# Changes to a minibinder against a DUF3467 domain-containing protein

The site on this DUF3467 domain-containing protein from Chloroflexota posed a problem of strand pairing. Two separate target strands offered backbone groups needing hydrogen-bond partners, flanked by a mixture of hydrophobic and polar side chains. All structures and binding effects described here were computed; none was measured.

Target sequence: MQKPPIPDLNLPEDLVSQYVNFVRISHTASEFVMDFSLLLPGVVKPEVESRLVMSPTAMKLFLHAMSENIKRYESKFGEISLPVQHTLADDLFRPTTPEED

Starting binder, 74 residues: GIEMMAFSDDPEVLEEAEEILELLAEGDSEEAFARAAELLAENPNVLLLVERFPDEDDDENGIYTSYLMFPPRQ

In silico complex, binder last:
């Protein structure tokens, strides 16, 4: 007797996780595109490792889900700190100190 | 146009980030990404966010693009 399959994600046994350090995000009226790659020294022309495409509605929900996941992470492990932000603009006389908001 | 947000306290990193931004603005993406790869590998606390805005004169439907770049796993 065969149990009915329980729908969930099928994880292939040979699925290899990839670390990425480059994300390019763009959109048209109908879709968002995210390209993931790895920039390494000595690599002349890095290739897109994975391209993901989402509708605008799906992308908006994705952002919400990511925001909720970050909140839960910080609640358990502490705030995620970012280094000081500098906006690099056309101003030739820009201070080296962090910008204030 | 093109803008960059560089996340770093190191003035030398910020100077290199400006050079990378200039290369991107000139369309030399291969050199810009090559230099970014070196910068990120040598500085594990650096994050870069680049935004490319379409030209209003040439294309009302131009493509806005964001690039997030961060260090490789050390």
């Amino acid at each position: 007797m065969q149990k009915p399959p329980i729908p969930d994600l099928n994880l292939p046994e040979d699925l290899v996780s990839q670390y990425v350090n480059f994300v390019r995000i763009s959109h048209t009226a109908s879709e968002f595109v995210m390209d993931f790659s790895l920039l390494l020294p000595g690599v002349v022309k890095p290739e897109v490792e994975s391209r993901l495409v989402m509708s605008p509605t799906a992308m908006k929900l994705f952002l919400h889900a990511m925001s909720e996941n970050i909140k839960r992470y910080e609640s358990k492990f502490g705030e995620i700190s970012l280094p000081v932000q500098h906006t690099l603009a056309d101003d030739l006389f820009r201070p080296t100190t962090p910008e204030e908001d | 146009g093109i803008e960059m947000m560089a996340f770093s306290d190191d003035p030398e990193v910020l100077e290199e980030a400006e050079e990378i931004l200039e290369l991107l603005a000139e369309g030399d993406s291969e050199e810009a990404f090559a230099r970014a790869a070196e910068l990120l590998a040598e500085n594990p606390n650096v994050l870069l966010l680049v935004e490319r805005f379409p030209d209003e004169d040439d294309d009302e439907n131009g493509i806005y693009t964001s690039y997030l770049m961060f260090p490789p796993r050390q």

The binder's first strand paired with the target around His86 and Leu88, and its third strand around Val23 and Ile25. Two helices covered neighboring surfaces. Every change below was made in the binder and compared with the working design, the best one up to that point.

## Trial 1: Met4Arg/Phe33Ile/Ser66Thr

Strand residues Met4 and Ser66 made backbone hydrogen bonds with target Leu88 and Ile25, respectively, while Phe33 in the second helix touched target Phe22. Compared with the starting design, the changes produced equivalent predicted binding and were not kept. Both backbone bonds survived. Arg4 lost methionine's packing against target Leu88, while Ile33 additionally reached target Pro46.

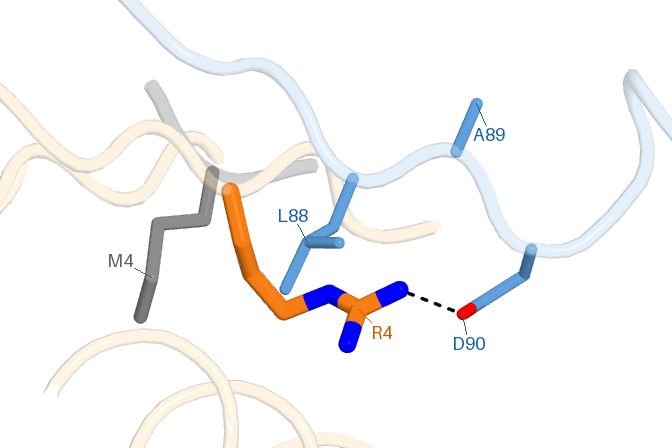
Met4Arg near target Leu88, Ala89 and Asp90, with the old side chain gray, the new one orange and target residues blue. The close-ups each come from a single predicted structure, whose polar contacts are dashed; the text counts only contacts that most of the models share.

## Trial 2: Ala6Ser/Tyr67Ile/Pro71Phe

First-strand Ala6 paired with target His86, third-strand Tyr67 lay against target Phe22 and Arg24, and the backbone of loop residue Pro71 bonded to target Tyr19. Predicted affinity was greatly lowered. The variant could not be placed reliably on the target, so no contacts explained the loss.

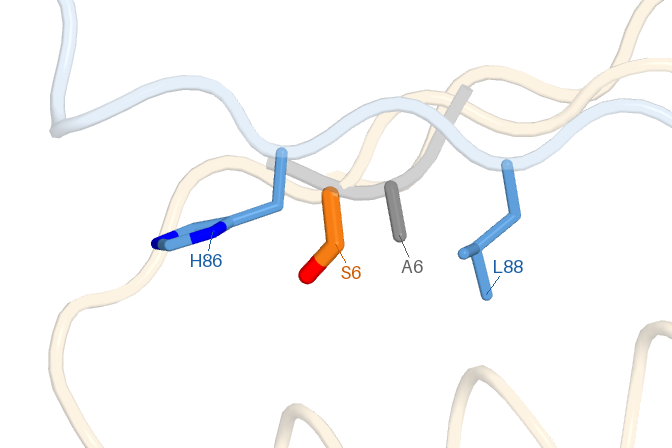
Ala6Ser beside target His86 and Leu88.

## Trial 3: Leu68Met

Leu68, in the third strand, met target Val23 through both backbone pairing and packing. The computed result was parity with the working design. Methionine preserved both interactions, suggesting that either hydrophobic side chain could cover this valine.

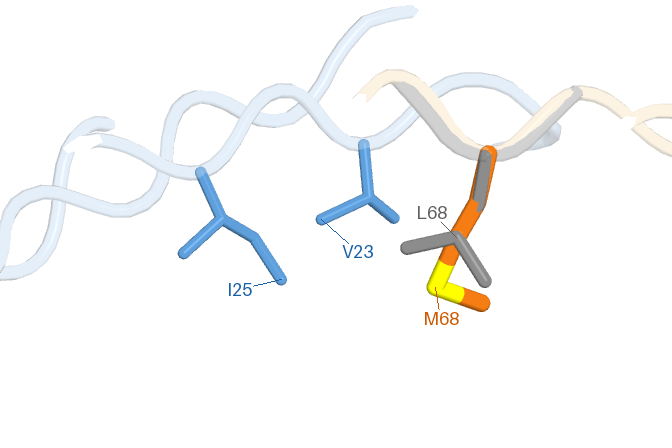
Leu68Met beside target Val23 and Ile25.

## Trial 4: Asp9Ser/Ala41Ser/Tyr64Phe

Loop residue Asp9 touched target Val84, second-helix Ala41 touched target Pro41, and loop residue Tyr64 grazed target Ile25 through His27. The changes appeared neutral in the prediction. Ser41 kept its contact, while Ser9 and Phe64 only brushed the target, probably too lightly to matter.

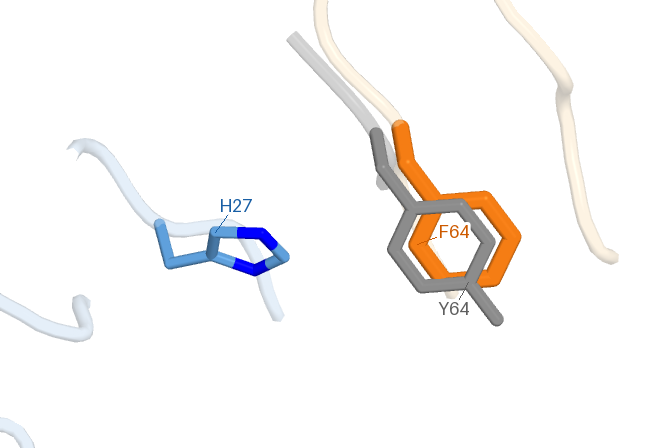
Tyr64Phe near target His27.

## Trial 5: Glu18Tyr

Glu18, in the first helix, rested against target Leu88. Tyrosine produced predicted binding equivalent to the working design's. It touched the same leucine, and its aromatic ring found no further partner.

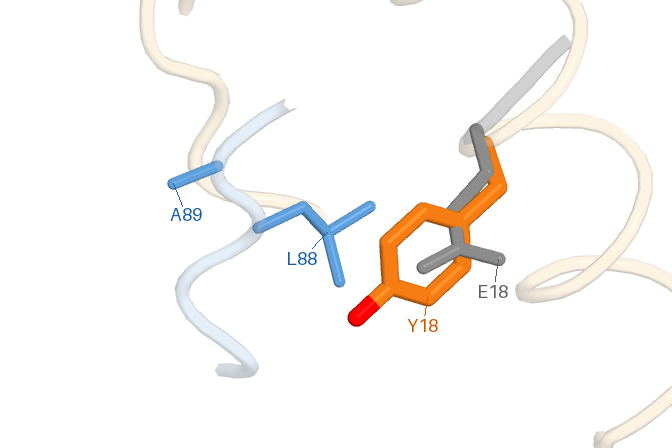
Glu18Tyr near target Leu88 and Ala89.

## Trial 6: Glu18Gln

Glutamine removed the charge from the same helical position beside target Leu88. Modelled affinity was neither raised nor lowered. Gln18 exchanged the leucine contact for a hydrogen bond to the backbone of target Ala89, apparently an even trade.

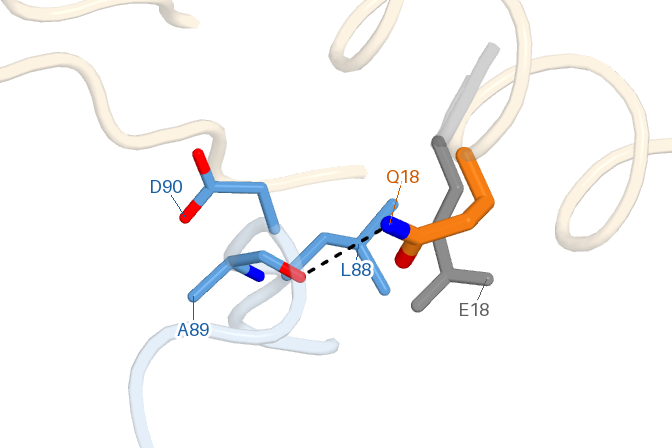
Glu18Gln near target Leu88, Ala89 and Asp90.

## Trial 7: Phe70Trp

Phe70, just past the third strand, lay against target Val20, Asn21 and Val23, with its backbone bonded to that asparagine. The result was a predicted gain, and this variant became the working design.

Trp70 retained those interactions, reached target Phe22 and hydrogen-bonded to the backbone of target Val20. The indole probably suited this spot because it offers both a broader face and an NH donor that phenylalanine lacks.

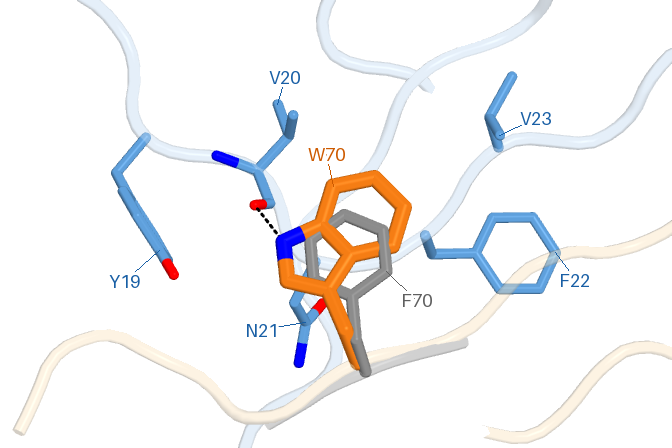
Phe70Trp against target Tyr19 through Val23.

## Trial 8: Glu30Gln/Ala37Phe/Leu47Ile

In the second helix, Glu30 skimmed target Val44 and Lys45, and Ala37 sat against target Leu39 and Leu40. Second-strand Leu47 touched target Pro83. The changes appeared to compromise predicted binding severely.

Gln30 settled against target Val44, Phe37 traded target Leu40 for Pro46, and Ile47 made no lasting contact. Binder Pro72 also lost target Leu40. The bulky ring may have crowded the target loop, although its effect was not isolated.

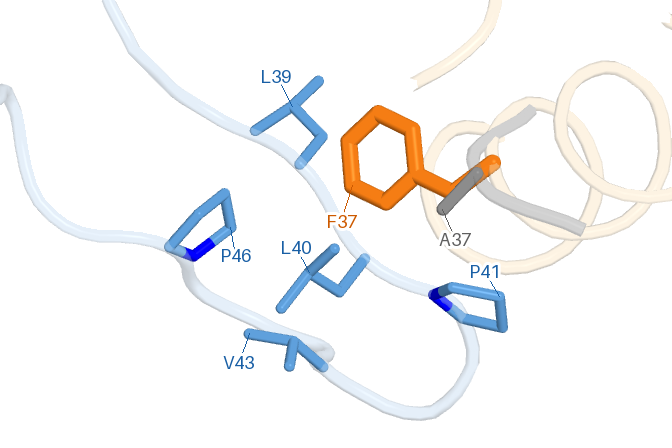
Ala37Phe near target Leu39, Leu40, Pro41 and Pro46.

## Trial 9: Met4Leu/Met5Glu/Ser66Thr

Met4 and Ser66 paired with target Leu88 and Ile25, and first-strand Met5 touched target Gln85. The replacements produced equivalent computed binding. Glu5 hydrogen-bonded to target Gln85 and reached Thr87, while Leu4 lost the packing against target Leu88. Strand pairing persisted, which may explain the tolerance.

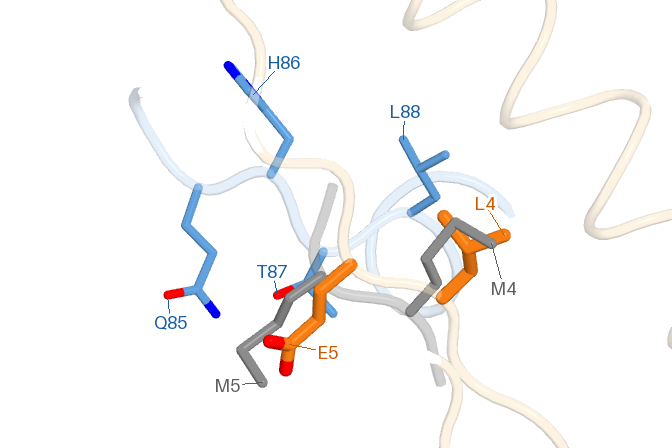
Met5Glu and Met4Leu along target Gln85 through Leu88.

## Trial 10: Ala6Val/Thr65Ile/Ser66Thr

Ala6 and Ser66 made backbone bonds with target His86 and Ile25, and third-strand Thr65 leaned on target Arg24. Predicted affinity was raised, and all three changes joined Trp70 in the working design.

The old contacts remained, Val6 reached target Leu88, and binder Ile2 gained packing against target Asp90. Added hydrophobic coverage and the strand preference of beta-branched residues were plausible contributors, but no single change could be credited.

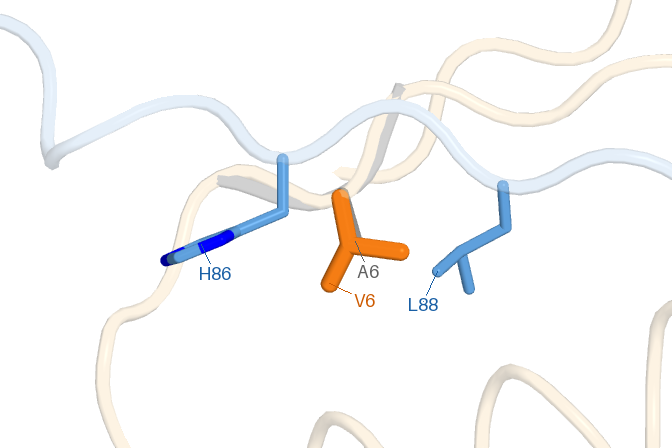
Ala6Val beside target His86 and Leu88.

## Trial 11: Leu14Ile/Met69Ala/Arg73Pro

First-helix Leu14 touched target His86, third-strand Met69 covered target Phe22 and Leu39, and Arg73 in the tail met target Tyr19. The prediction was parity with the working design. Ile14 and Pro73 kept their partners, but Ala69 scarcely reached the target, and binder Trp70 lost target Val23. The contacts did not explain why these losses were tolerated.

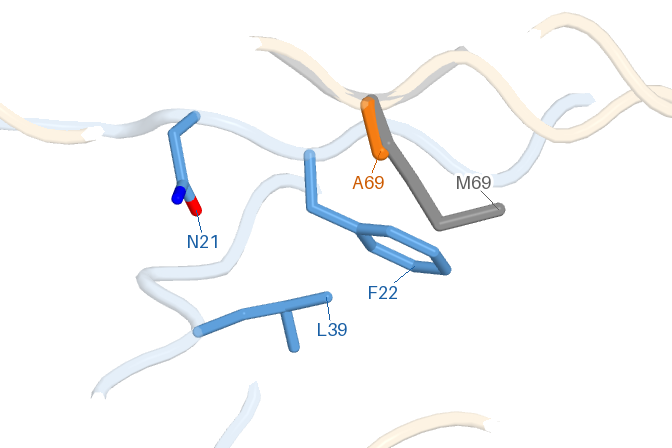
Met69Ala near target Asn21, Phe22 and Leu39.

## Trial 12: Val6Ser/Ala25Lys/Pro71Asn

Val6 paired with target His86 and touched Leu88, first-helix Ala25 met target Asp90, and Pro71 bonded to target Tyr19. The changes appeared to compromise modelled binding greatly.

Ser6 and Asn71 kept their backbone bonds, but Ser6 lost target Leu88, and both Lys25 and binder Ile2 lost target Asp90. Disruption around that target strand was a possible cause. As in trial 2, serine at position 6 came with the removal of Pro71, so their effects could not be separated.

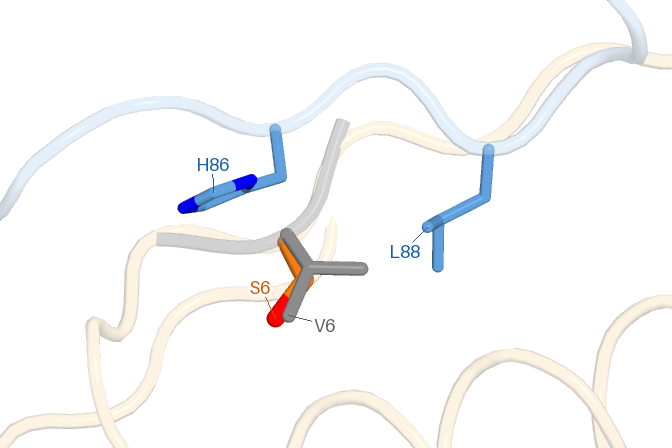
Val6Ser beside target His86 and Leu88.

## Trial 13: Glu18His/Ala37Leu/Glu38Ala

Glu18 touched target Leu88 and Phe93, Ala37 met target Leu39 and Leu40, and neighboring Glu38 met target Pro41. The changes produced much looser predicted binding.

His18 kept only target Leu88. Leu37 added target Pro41, but binder Ala38 and Ala41 both lost it. Together with trial 8, this suggested that bulk at position 37 kept the helix from seating against the target loop.

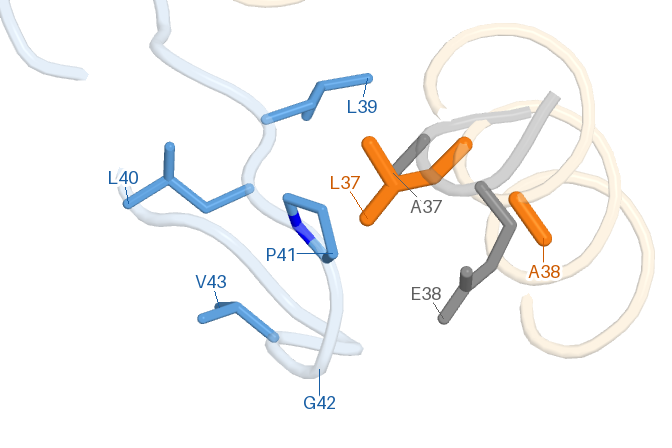
Ala37Leu and Glu38Ala beside target Leu39 through Val43.

## Trial 14: Trp70Met

Trp70 spanned target Val20 through Val23 and bonded to the backbone of target Val20. With methionine, computed affinity was lowered. Met70 kept the backbone bonds and packing with target Asn21 but lost the rest. This single change supported the inference that the indole's breadth and hydrogen bond were useful.

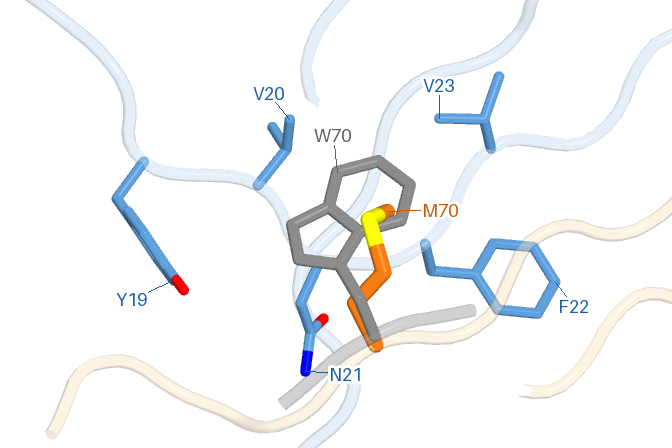
Trp70Met against target Tyr19 through Val23.

## Trial 15: Met4Thr/Thr66Ile/Arg73Pro

Met4 and Thr66 paired with target Leu88 and Ile25, and Arg73 touched target Tyr19. The result was a large predicted loss relative to the working design.

All three positions kept their contacts, leaving the cause unclear. Elsewhere, packing with target Leu82, Pro83 and Asp90 was reduced and contact with target Thr87 appeared, perhaps reflecting a shifted first strand. Pro73 had been tolerated in trial 11, making the strand changes likelier suspects.

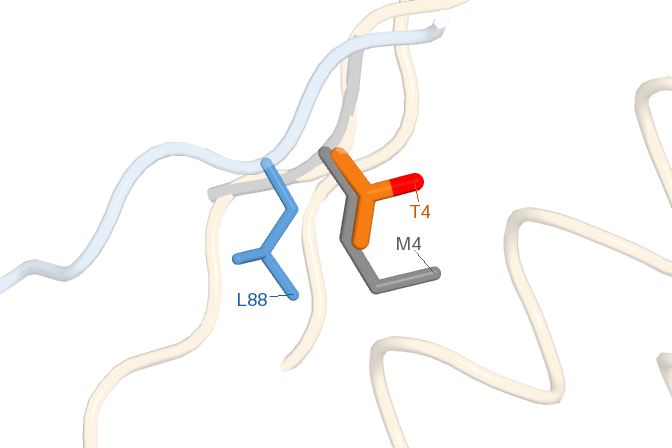
Met4Thr beside target Leu88.

## Trial 16: Glu38Gln

Glu38, in the second helix, lay against target Pro41. Glutamine appeared neutral for predicted binding. The similarly sized amide kept the proline contact, suggesting that the negative charge was dispensable.

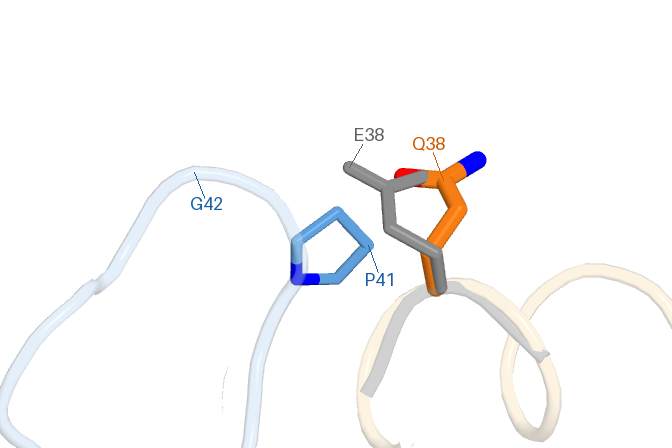
Glu38Gln near target Pro41 and Gly42.

## Trial 17: Val6Ala/Ile65Thr/Pro72Val

Val6, Ile65 and tail residue Pro72 touched target Leu88, Arg24 and Leu40, respectively. The changes produced looser predicted binding than the working design.

Ala6 lost the leucine contact, while Thr65 still met the arginine. Val72 moved to target Tyr19 and Asn21, and binder Pro71 lost its bond to that tyrosine. Reduced hydrophobic coverage, a rearranged tail or both could have been responsible.

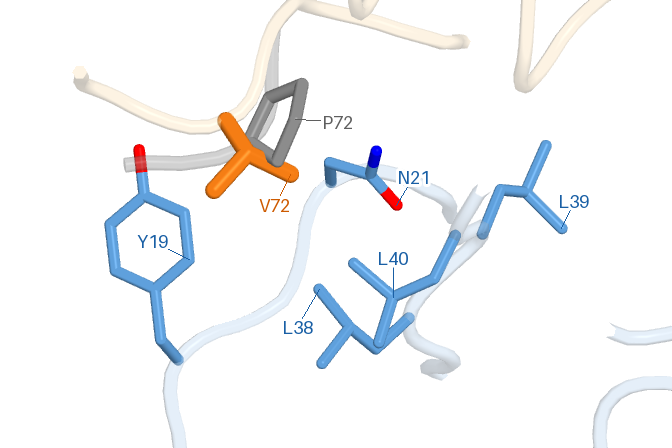
Pro72Val near target Tyr19, Asn21 and Leu38 through Leu40.

## Trial 18: Glu18Arg

Arginine reversed the charge of Glu18, which lay against target Leu88 and Phe93. Expected affinity was neither raised nor lowered. Arg18 retained only the leucine contact. Given the tyrosine and glutamine results, charge seemed unimportant here.

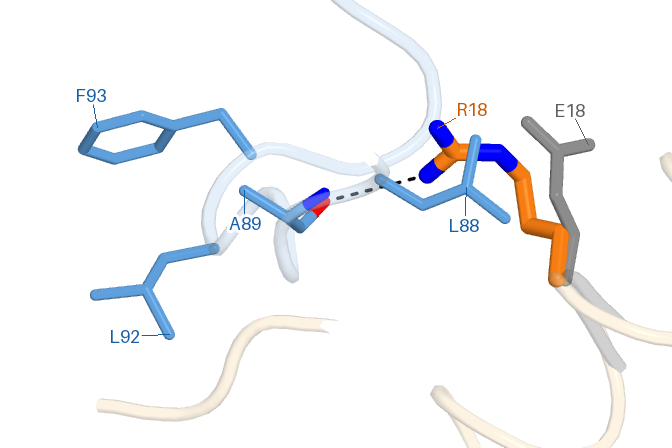
Glu18Arg near target Leu88, Ala89, Leu92 and Phe93.

## Trial 19: Val6Ala/Ser8Thr/Met69Leu

Val6 touched target Leu88, the backbone of loop residue Ser8 bonded to target Val84 and His86, and Met69 covered target Phe22 and Leu39. The computed result was parity, and the working design stood.

Thr8 preserved the bonds, Ala6 lost target Leu88, Leu69 kept only target Phe22, and binder Ile2 lost target Asp90. Valine at position 6 therefore seemed dispensable in this combination, cautioning against crediting it alone for trial 10.

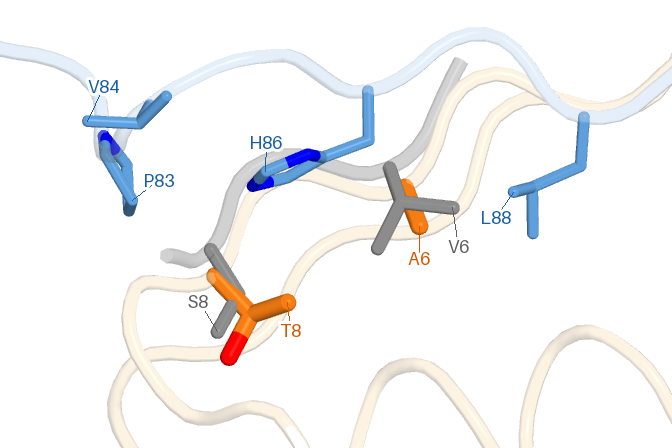
Val6Ala and Ser8Thr near target Pro83, Val84, His86 and Leu88.

## The resulting design

The best design came from trial 10 and carried Ala6Val/Thr65Ile/Ser66Thr/Phe70Trp. Its predicted binding was far better than the starting design's, and its interface was modelled with confidence.

Final sequence: GIEMMVFSDDPEVLEEAEEILELLAEGDSEEAFARAAELLAENPNVLLLVERFPDEDDDENGIYITYLMWPPRQ

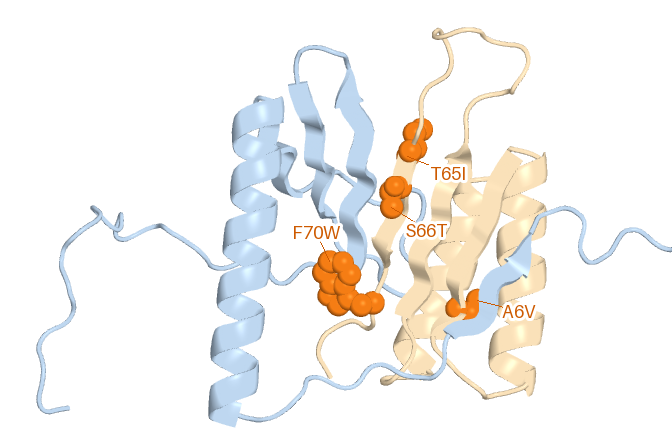
The final complex, with the target pale blue, the binder pale orange and side chains that differ from the start as orange spheres.

## What this target wants from a binder

The predictions favored backbone pairing along both target segments: binder positions 2, 4, 6 and 8 with target Asp90, Leu88, His86 and Val84, and positions 66, 68 and 70 with target Ile25, Val23 and Asn21. The clearest side-chain preference was tryptophan at 70, a broad aromatic hydrogen-bond donor that outperformed phenylalanine and methionine. Beta-branched Val6, Ile65 and Thr66 were favored as a group. Position 68 accepted leucine or methionine, 38 accepted glutamate or glutamine, and 18 tolerated varied chemistry.

The predictions also favored keeping binder position 37 small, position 6 nonpolar, and the prolines at 71 and 72. They argued against bulky residues at 37, serine at 6, and Thr4 combined with Ile66, though each of these cautions rested on changes made in groups.